Side-chain edits in a minibinder against a MaoC domain protein

The target is a MaoC domain protein from Alphaproteobacteria. The site spans a strand near its N terminus, the end of a helix and neighbouring loops, and the binder has 94 residues. Nothing here was measured experimentally: all structures and binding effects are computational predictions.

Target: MSGMYLEDFSPDQEFITAARTVTEADIVIFTGLSGDFNPLHVDEEYAKQTQHGTRIAQGLLGASIASGLVSQLGHLRGTALGFLGMTWRYTGVIRAGDTIHVRIIVKEARASASKPDRGVLVRQLDVLNQRDEVVQTGEWSVLMLTRPKAG

Starting binder, the first lead: MRLADLTEAEARRRIRRLHRRLRRVIRRMERRGEAAPRDVARARRLARRIANVAQAAGIEFEPEPLDTYDVGGYRFQIYRNAFAKRPLRDERRR

Predicted structure:
Amino acid sequence: MSGMYLEDFSPDQEFITAARTVTEADIVIFTGLSGDFNPLHVDEEYAKQTQHGTRIAQGLLGASIASGLVSQLGHLRGTALGFLGMTWRYTGVIRAGDTIHVRIIVKEARASASKPDRGVLVRQLDVLNQRDEVVQTGEWSVLMLTRPKAG
Amino acid sequence: MRLADLTEAEARRRIRRLHRRLRRVIRRMERRGEAAPRDVARARRLARRIANVAQAAGIEFEPEPLDTYDVGGYRFQIYRNAFAKRPLRDERRR
Repeated sequence: MSGMYLEDFSPDQEFITAARTVTEADIVIFTGLSGDFNPLHVDEEYAKQTQHGTRIAQGLLGASIASGLVSQLGHLRGTALGFLGMTWRYTGVIRAGDTIHVRIIVKEARASASKPDRGVLVRQLDVLNQRDEVVQTGEWSVLMLTRPKAG
Repeated sequence: MRLADLTEAEARRRIRRLHRRLRRVIRRMERRGEAAPRDVARARRLARRIANVAQAAGIEFEPEPLDTYDVGGYRFQIYRNAFAKRPLRDERRR
């Protein structure tokens, strides 16, 4: 069953994802994948001396996990055509053991003037930790299908 | 019981219980005529739990809402495995 079409979204509509704990294994895997070996992420003795008190997750690991939490909702299953871009800001750190989830706020749902079968969905994503603090936030834009006309 | 151990039938049963709790929160807002921040926060926590159970059991999203409530200037929609909130504004505004 396909998910939602562009017309199913309204400005200021809010959704909440499942939560996920960020683990040391996640950070290690992302280090290997990304090549980001900054001692903030990989050297506990170094990280202890920083204001963070321990290793922190890479900022982009947070965004990557957020994309997964949003995708797993299934809202755009079969209706997303492509990720167009994002703005992203880091307003707190993620440590191993933190549990995060995403609050989604629809900002715009705009049909394409030139291609009536698709349009752009703009969503604000807030990544919240277990204390309901926003640690990452931004706007993500996706190209997606409009509802087939025969209806 | 760990979420990973739930059968689909058990997960759906747990989601139905969470739906009932969510409806109680919404009905409280209806009785008061307002969407108090405390009640909205509680609804959000229940929504997160519903999403957790659905994700763990592989329950697919169904786009038709089960229930829709207009209360306190907001529209709340309960889906099988999700919850949505939006402000009720003049259709010319957001």

Trial 1. F61S+F83L+A84K is predicted to bind far more weakly than the current lead. In the lead, binder loop residue Phe61 rests against target Met4, Gly74 and His75. On strand 3, Phe83 grazes target Glu14 to Ile16 and Ala84 meets Phe15. The variant has no reliable pose; losing a ring and crowding Phe15 are both possible causes.

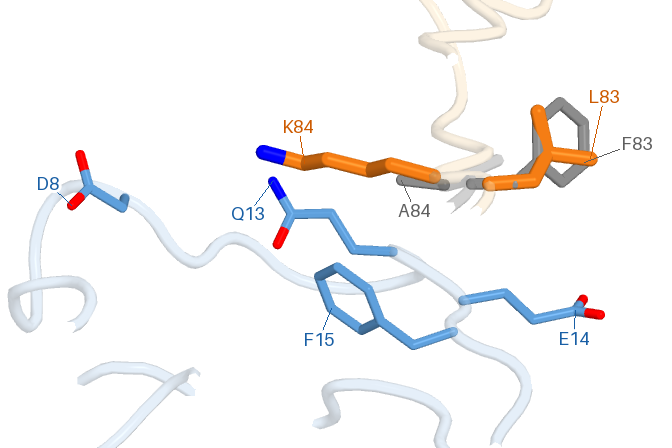
A84K and F83L near target Gln13, Glu14 and Phe15, with old side chains gray, new ones orange and target residues blue. Dashes in these pictures mark polar contacts in a single prediction; only those that persist from model to model count as bonds in the text.

Trial 2. F61N+E62F+P87F seems to hurt predicted binding. Binder Asn61 only brushes the target patch that the ring covered, Phe62 loses the contact with target Met1, and Phe87 hardly reaches target Asp12. Contacts gained elsewhere apparently do not compensate.

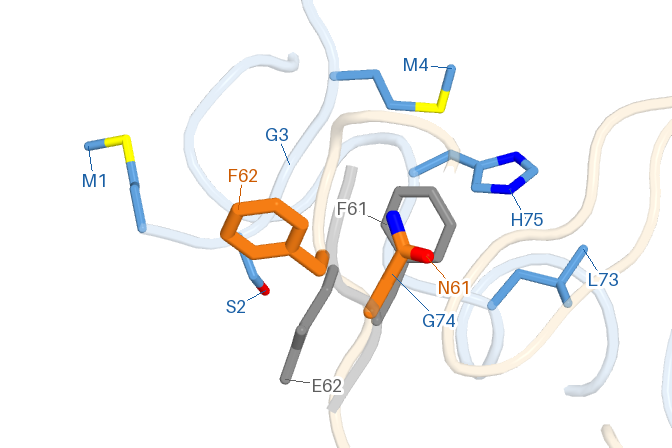
F61N and E62F near target Met1, Met4, Gly74 and His75.

Trial 3. The binder bearing A51W+K85N is predicted to engage the target far less tightly than the current lead does. Binder Ala51, in helix 2, sits against target Thr17 and Ala18, where tryptophan may not fit. Binder Lys85 makes a backbone hydrogen bond and a salt bridge with target Glu14, and asparagine lacks its charge. No dependable pose emerges.

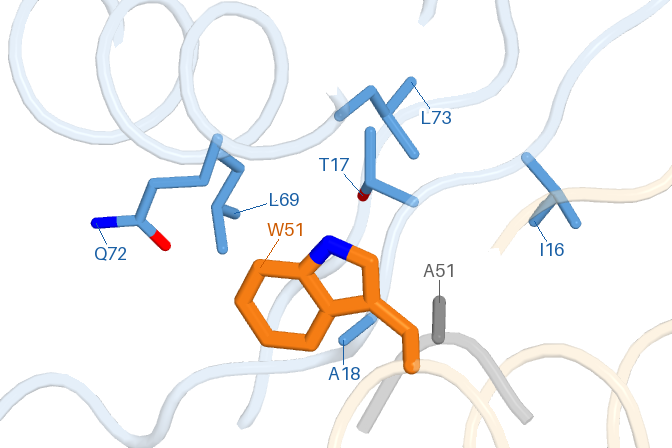
A51W near target Thr17 and Ala18.

Trial 4. Against the current lead, R48Y+Q55D+E60D is much weaker in modelled binding. Binder Arg48 hydrogen-bonds to target His101 and pairs with Asp132, Gln55 hydrogen-bonds to target Gln72, and Glu60 pairs with target Arg77. Tyrosine removes a charge and both aspartates shorten the reach, but with no reliable pose these effects cannot be separated.

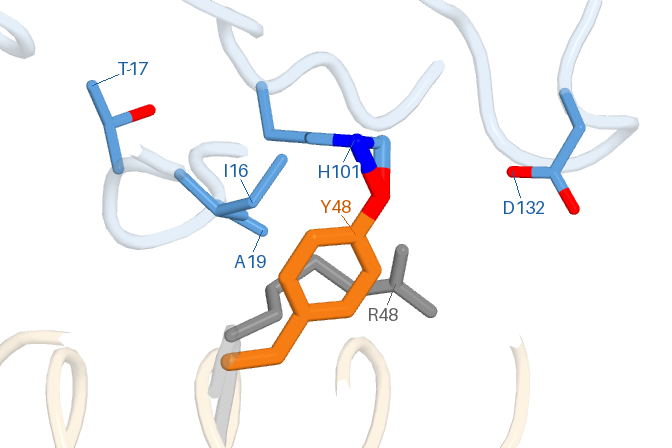
R48Y near target His101 and Asp132.

Trial 5. K85N+R86H appears to hurt predicted binding badly. Binder Asn85 keeps the backbone hydrogen bond to target Glu14 but loses the salt bridge. His86 meets target Gln13, as arginine did, and adds Asp12. Removing positive charge beside an acidic strand plausibly explains the loss.

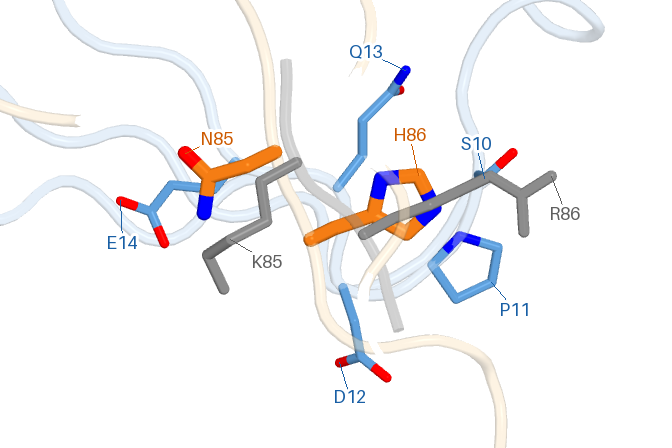
R86H and K85N near target Asp12, Gln13 and Glu14.

Trial 6. With E62Q+P87V, the binder is expected to hold the target less tightly than the current lead does. Binder Gln62 loses target Met1, while Val87 meets Asp12 as proline did. Binder Arg48 also loses its hydrogen bond to target His101, which may contribute.

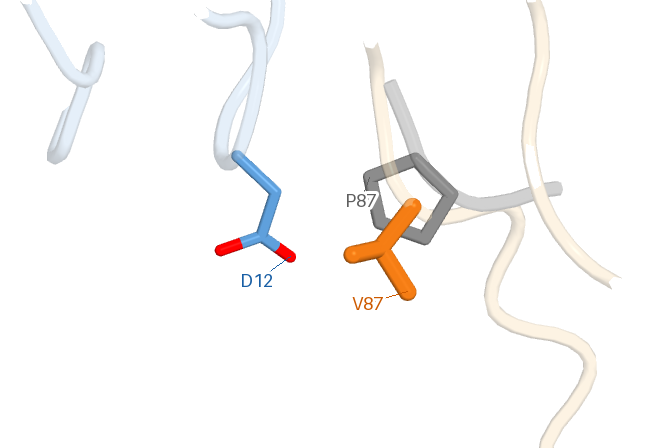
P87V near target Asp12.

Trial 7. P63M+P87N is predicted to bind far more weakly than the current lead. Binder Pro63 skims target Met1 to Met4, and Pro87 rests on target Asp12. The variant cannot be placed with confidence. Proline restricts the backbone, so its removal may matter beyond these modest contacts.

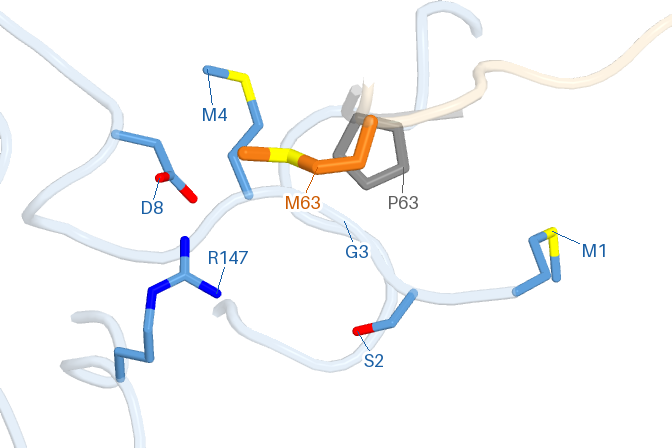
P63M near target Met1 to Met4.

Trial 8. N52S+A84S seems to help predicted binding. In helix 2, Ser52 gives up asparagine's hydrogen bond to the backbone of target Ala19 and largely withdraws. Binder Ser84 keeps target Phe15 and adds Gln13, suggesting that a small polar group suits this spot. Both edits are carried forward.

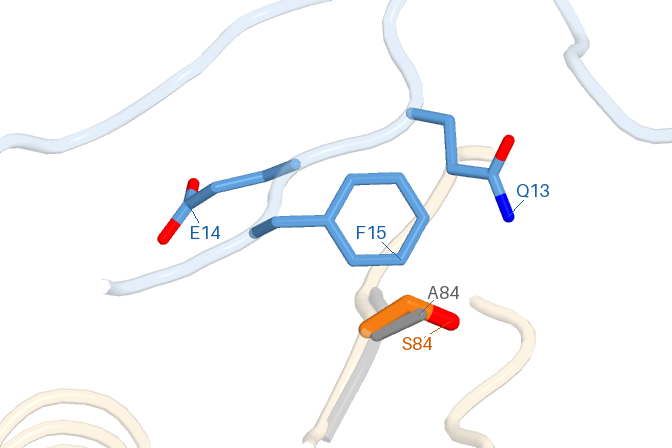
A84S near target Gln13 and Phe15.

Trial 9. The binder bearing R44F+E60P+P87G is predicted to engage the target more tightly than the current lead does. In helix 2, Arg44 paired with target Glu14 but lay near the like-charged Arg103. Phe44 instead covers Glu14, Phe15 and Ile16, plausibly trading mixed electrostatics for nonpolar burial. Binder Pro60 gives up the salt bridge to target Arg77, Gly87 only grazes Asp12, and Pro63 settles against target Met4. All three edits are kept.

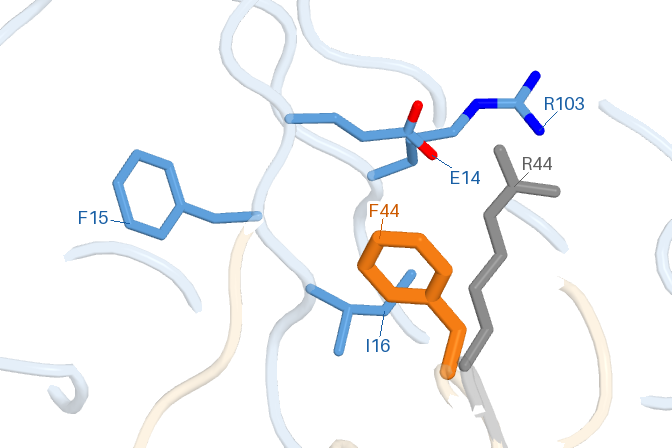
R44F near target Glu14, Phe15, Ile16 and Arg103.

Trial 10. Compared with the current lead, S52F+Q55N+A82L is far weaker in computed binding. Binder Phe52 meets target Ala18, Asn55 hydrogen-bonds to Gln72, and Leu82 reaches Phe15 and Leu73. However, binder Tyr79 loses target Phe15 and Pro63 loses Gly3, so the added bulk may displace better contacts.

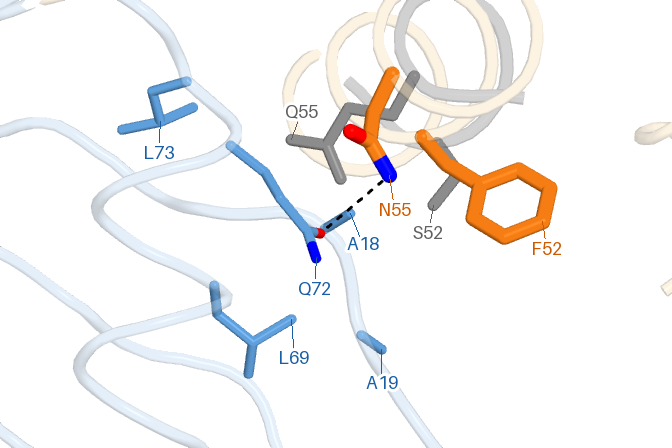
Q55N and S52F near target Ala18, Ala19 and Gln72.

Trial 11. Q55I+R86T appears to help predicted binding. Binder Ile55 lies against target Gln72, as glutamine did, and Thr86 keeps target Gln13 while releasing Ser10. The contacts do not explain the gain, although threonine generally suits strands. Both edits join the lead.

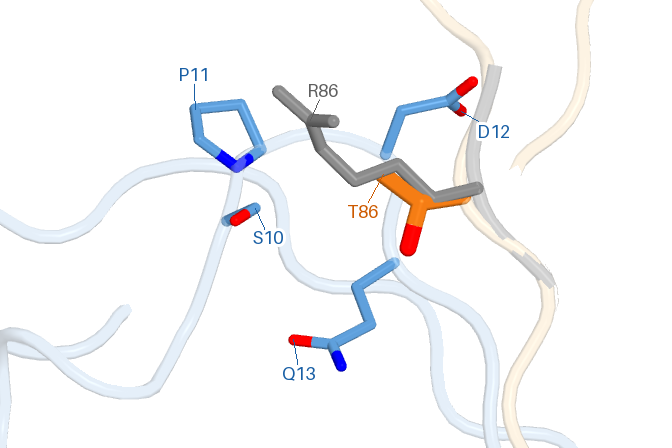
R86T near target Ser10 and Gln13.

Trial 12. With P63D+T86N, the binder is expected to grip the target far less tightly than the current lead does. Binder Asp63 abandons target Gly3 and Met4, pairing with Arg147 but approaching the like-charged Asp8. Asn86 still meets target Gln13, yet binder Tyr79 and Ser84 lose their hydrogen bonds to it. The new salt bridge seems a poor exchange.

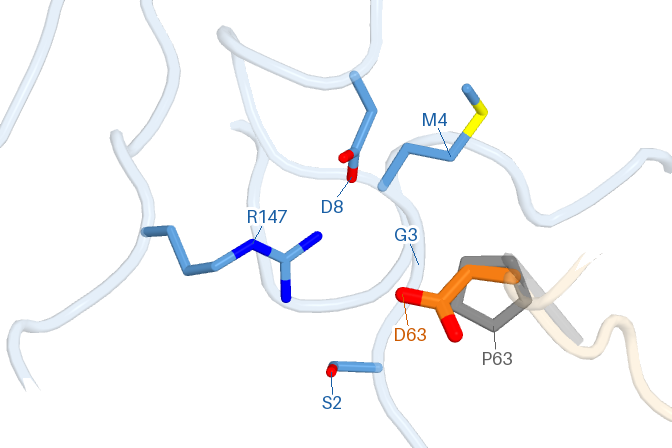
P63D near target Gly3, Met4, Asp8 and Arg147.

Trial 13. F44L+E62A+G87I is predicted to bind much more weakly than the current lead. Binder Leu44 keeps target Ile16 but loses Glu14 and Phe15, and Ala62 loses a faint contact with Met1. Ile87 touches target Asp12 without glycine's backbone hydrogen bond. The changes at 44 and 87 are the likelier costs.

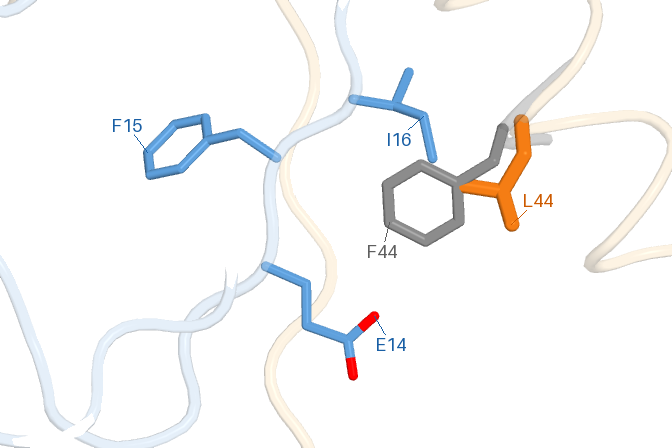
F44L near target Glu14, Phe15 and Ile16.

Trial 14. F44E+S84N seems to hurt predicted binding severely. The edits replace the binder's ring with an acid where it faced target Glu14, and enlarge the serine that hydrogen-bonded to target Gln13. No reliable pose results, so repulsion and crowding remain conjectures.

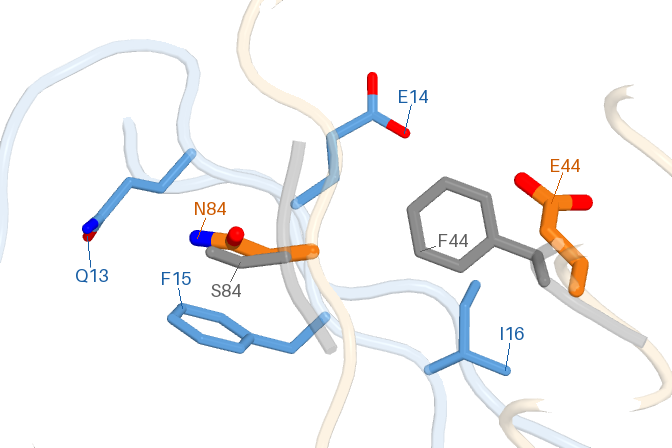
S84N and F44E near target Gln13 to Ile16.

Trial 15. The binder bearing F61I+S84A is predicted to engage the target far less tightly than the current lead does. Binder Ile61 retains target Gly74 but loses Met4 and His75, suggesting that hydrophobicity alone cannot replace the ring. Ala84 still meets target Gln13 and Phe15 but lacks the hydrogen-bonding hydroxyl.

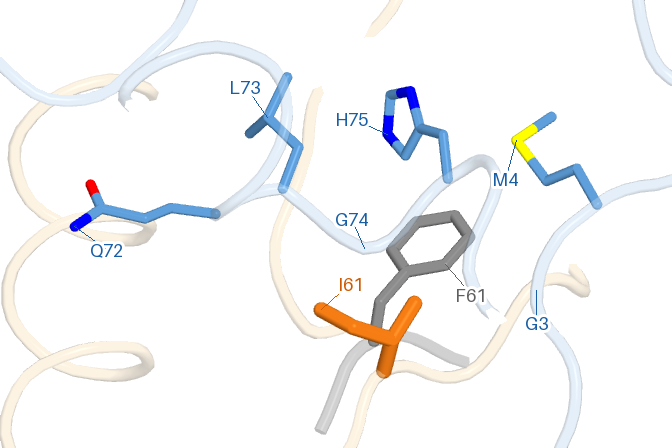
F61I near target Met4, Gly74 and His75.

Trial 16. Against the current lead, M1D+Y79A is far weaker in modelled binding. Binder position 1 makes no lasting target contact in either form. On strand 2, Ala79 loses tyrosine's hydrogen bond to target Gln13 and its contact with Phe15, the more likely cause. Binder Pro63 also leaves target Gly3 and Met4.

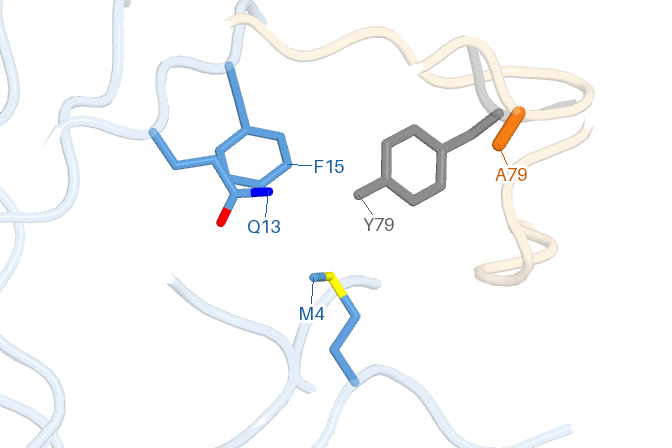
Y79A near target Gln13 and Phe15.

The best design comes from trial 11 and carries R44F+N52S+Q55I+E60P+A84S+R86T+P87G. It has a confidently modelled interface and is predicted to bind far better than the starting binder.

Final binder: MRLADLTEAEARRRIRRLHRRLRRVIRRMERRGEAAPRDVARAFRLARRIASVAIAAGIPFEPEPLDTYDVGGYRFQIYRNAFSKTGLRDERRR

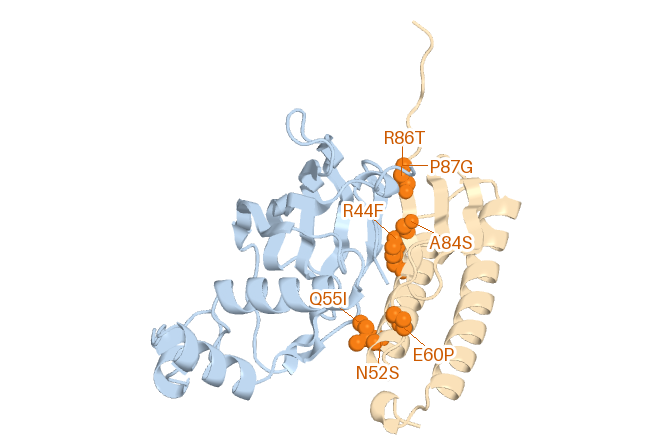
The final complex, with the target pale blue, the binder pale orange and side chains that differ from the start as orange spheres.

Because edits always came in groups, preferences at single positions are inferences. The predictions favor a binder that grips the target strand from Asp12 to Ile16. Binder position 44 suits an aromatic ring, and Tyr79 and a small hydroxyl at 84 each hydrogen-bond to target Gln13 while contacting Phe15. Lys85 supplies backbone pairing and a positive charge for target Glu14, followed by compact Thr86 and Gly87.

Elsewhere on the binder, the predictions favor Arg48 against target His101, small residues at 51 and 52 near Ala18, and isoleucine at 55 against Gln72. The loop suits a ring at 61 over target Met4, Gly74 and His75, flanked by prolines at 60 and 63. They argue against shrinking the rings at 44, 61 or 79, adding bulk at 51, 52, 84 or 87, removing the charge at 85, and placing acids near target Asp8 or Glu14.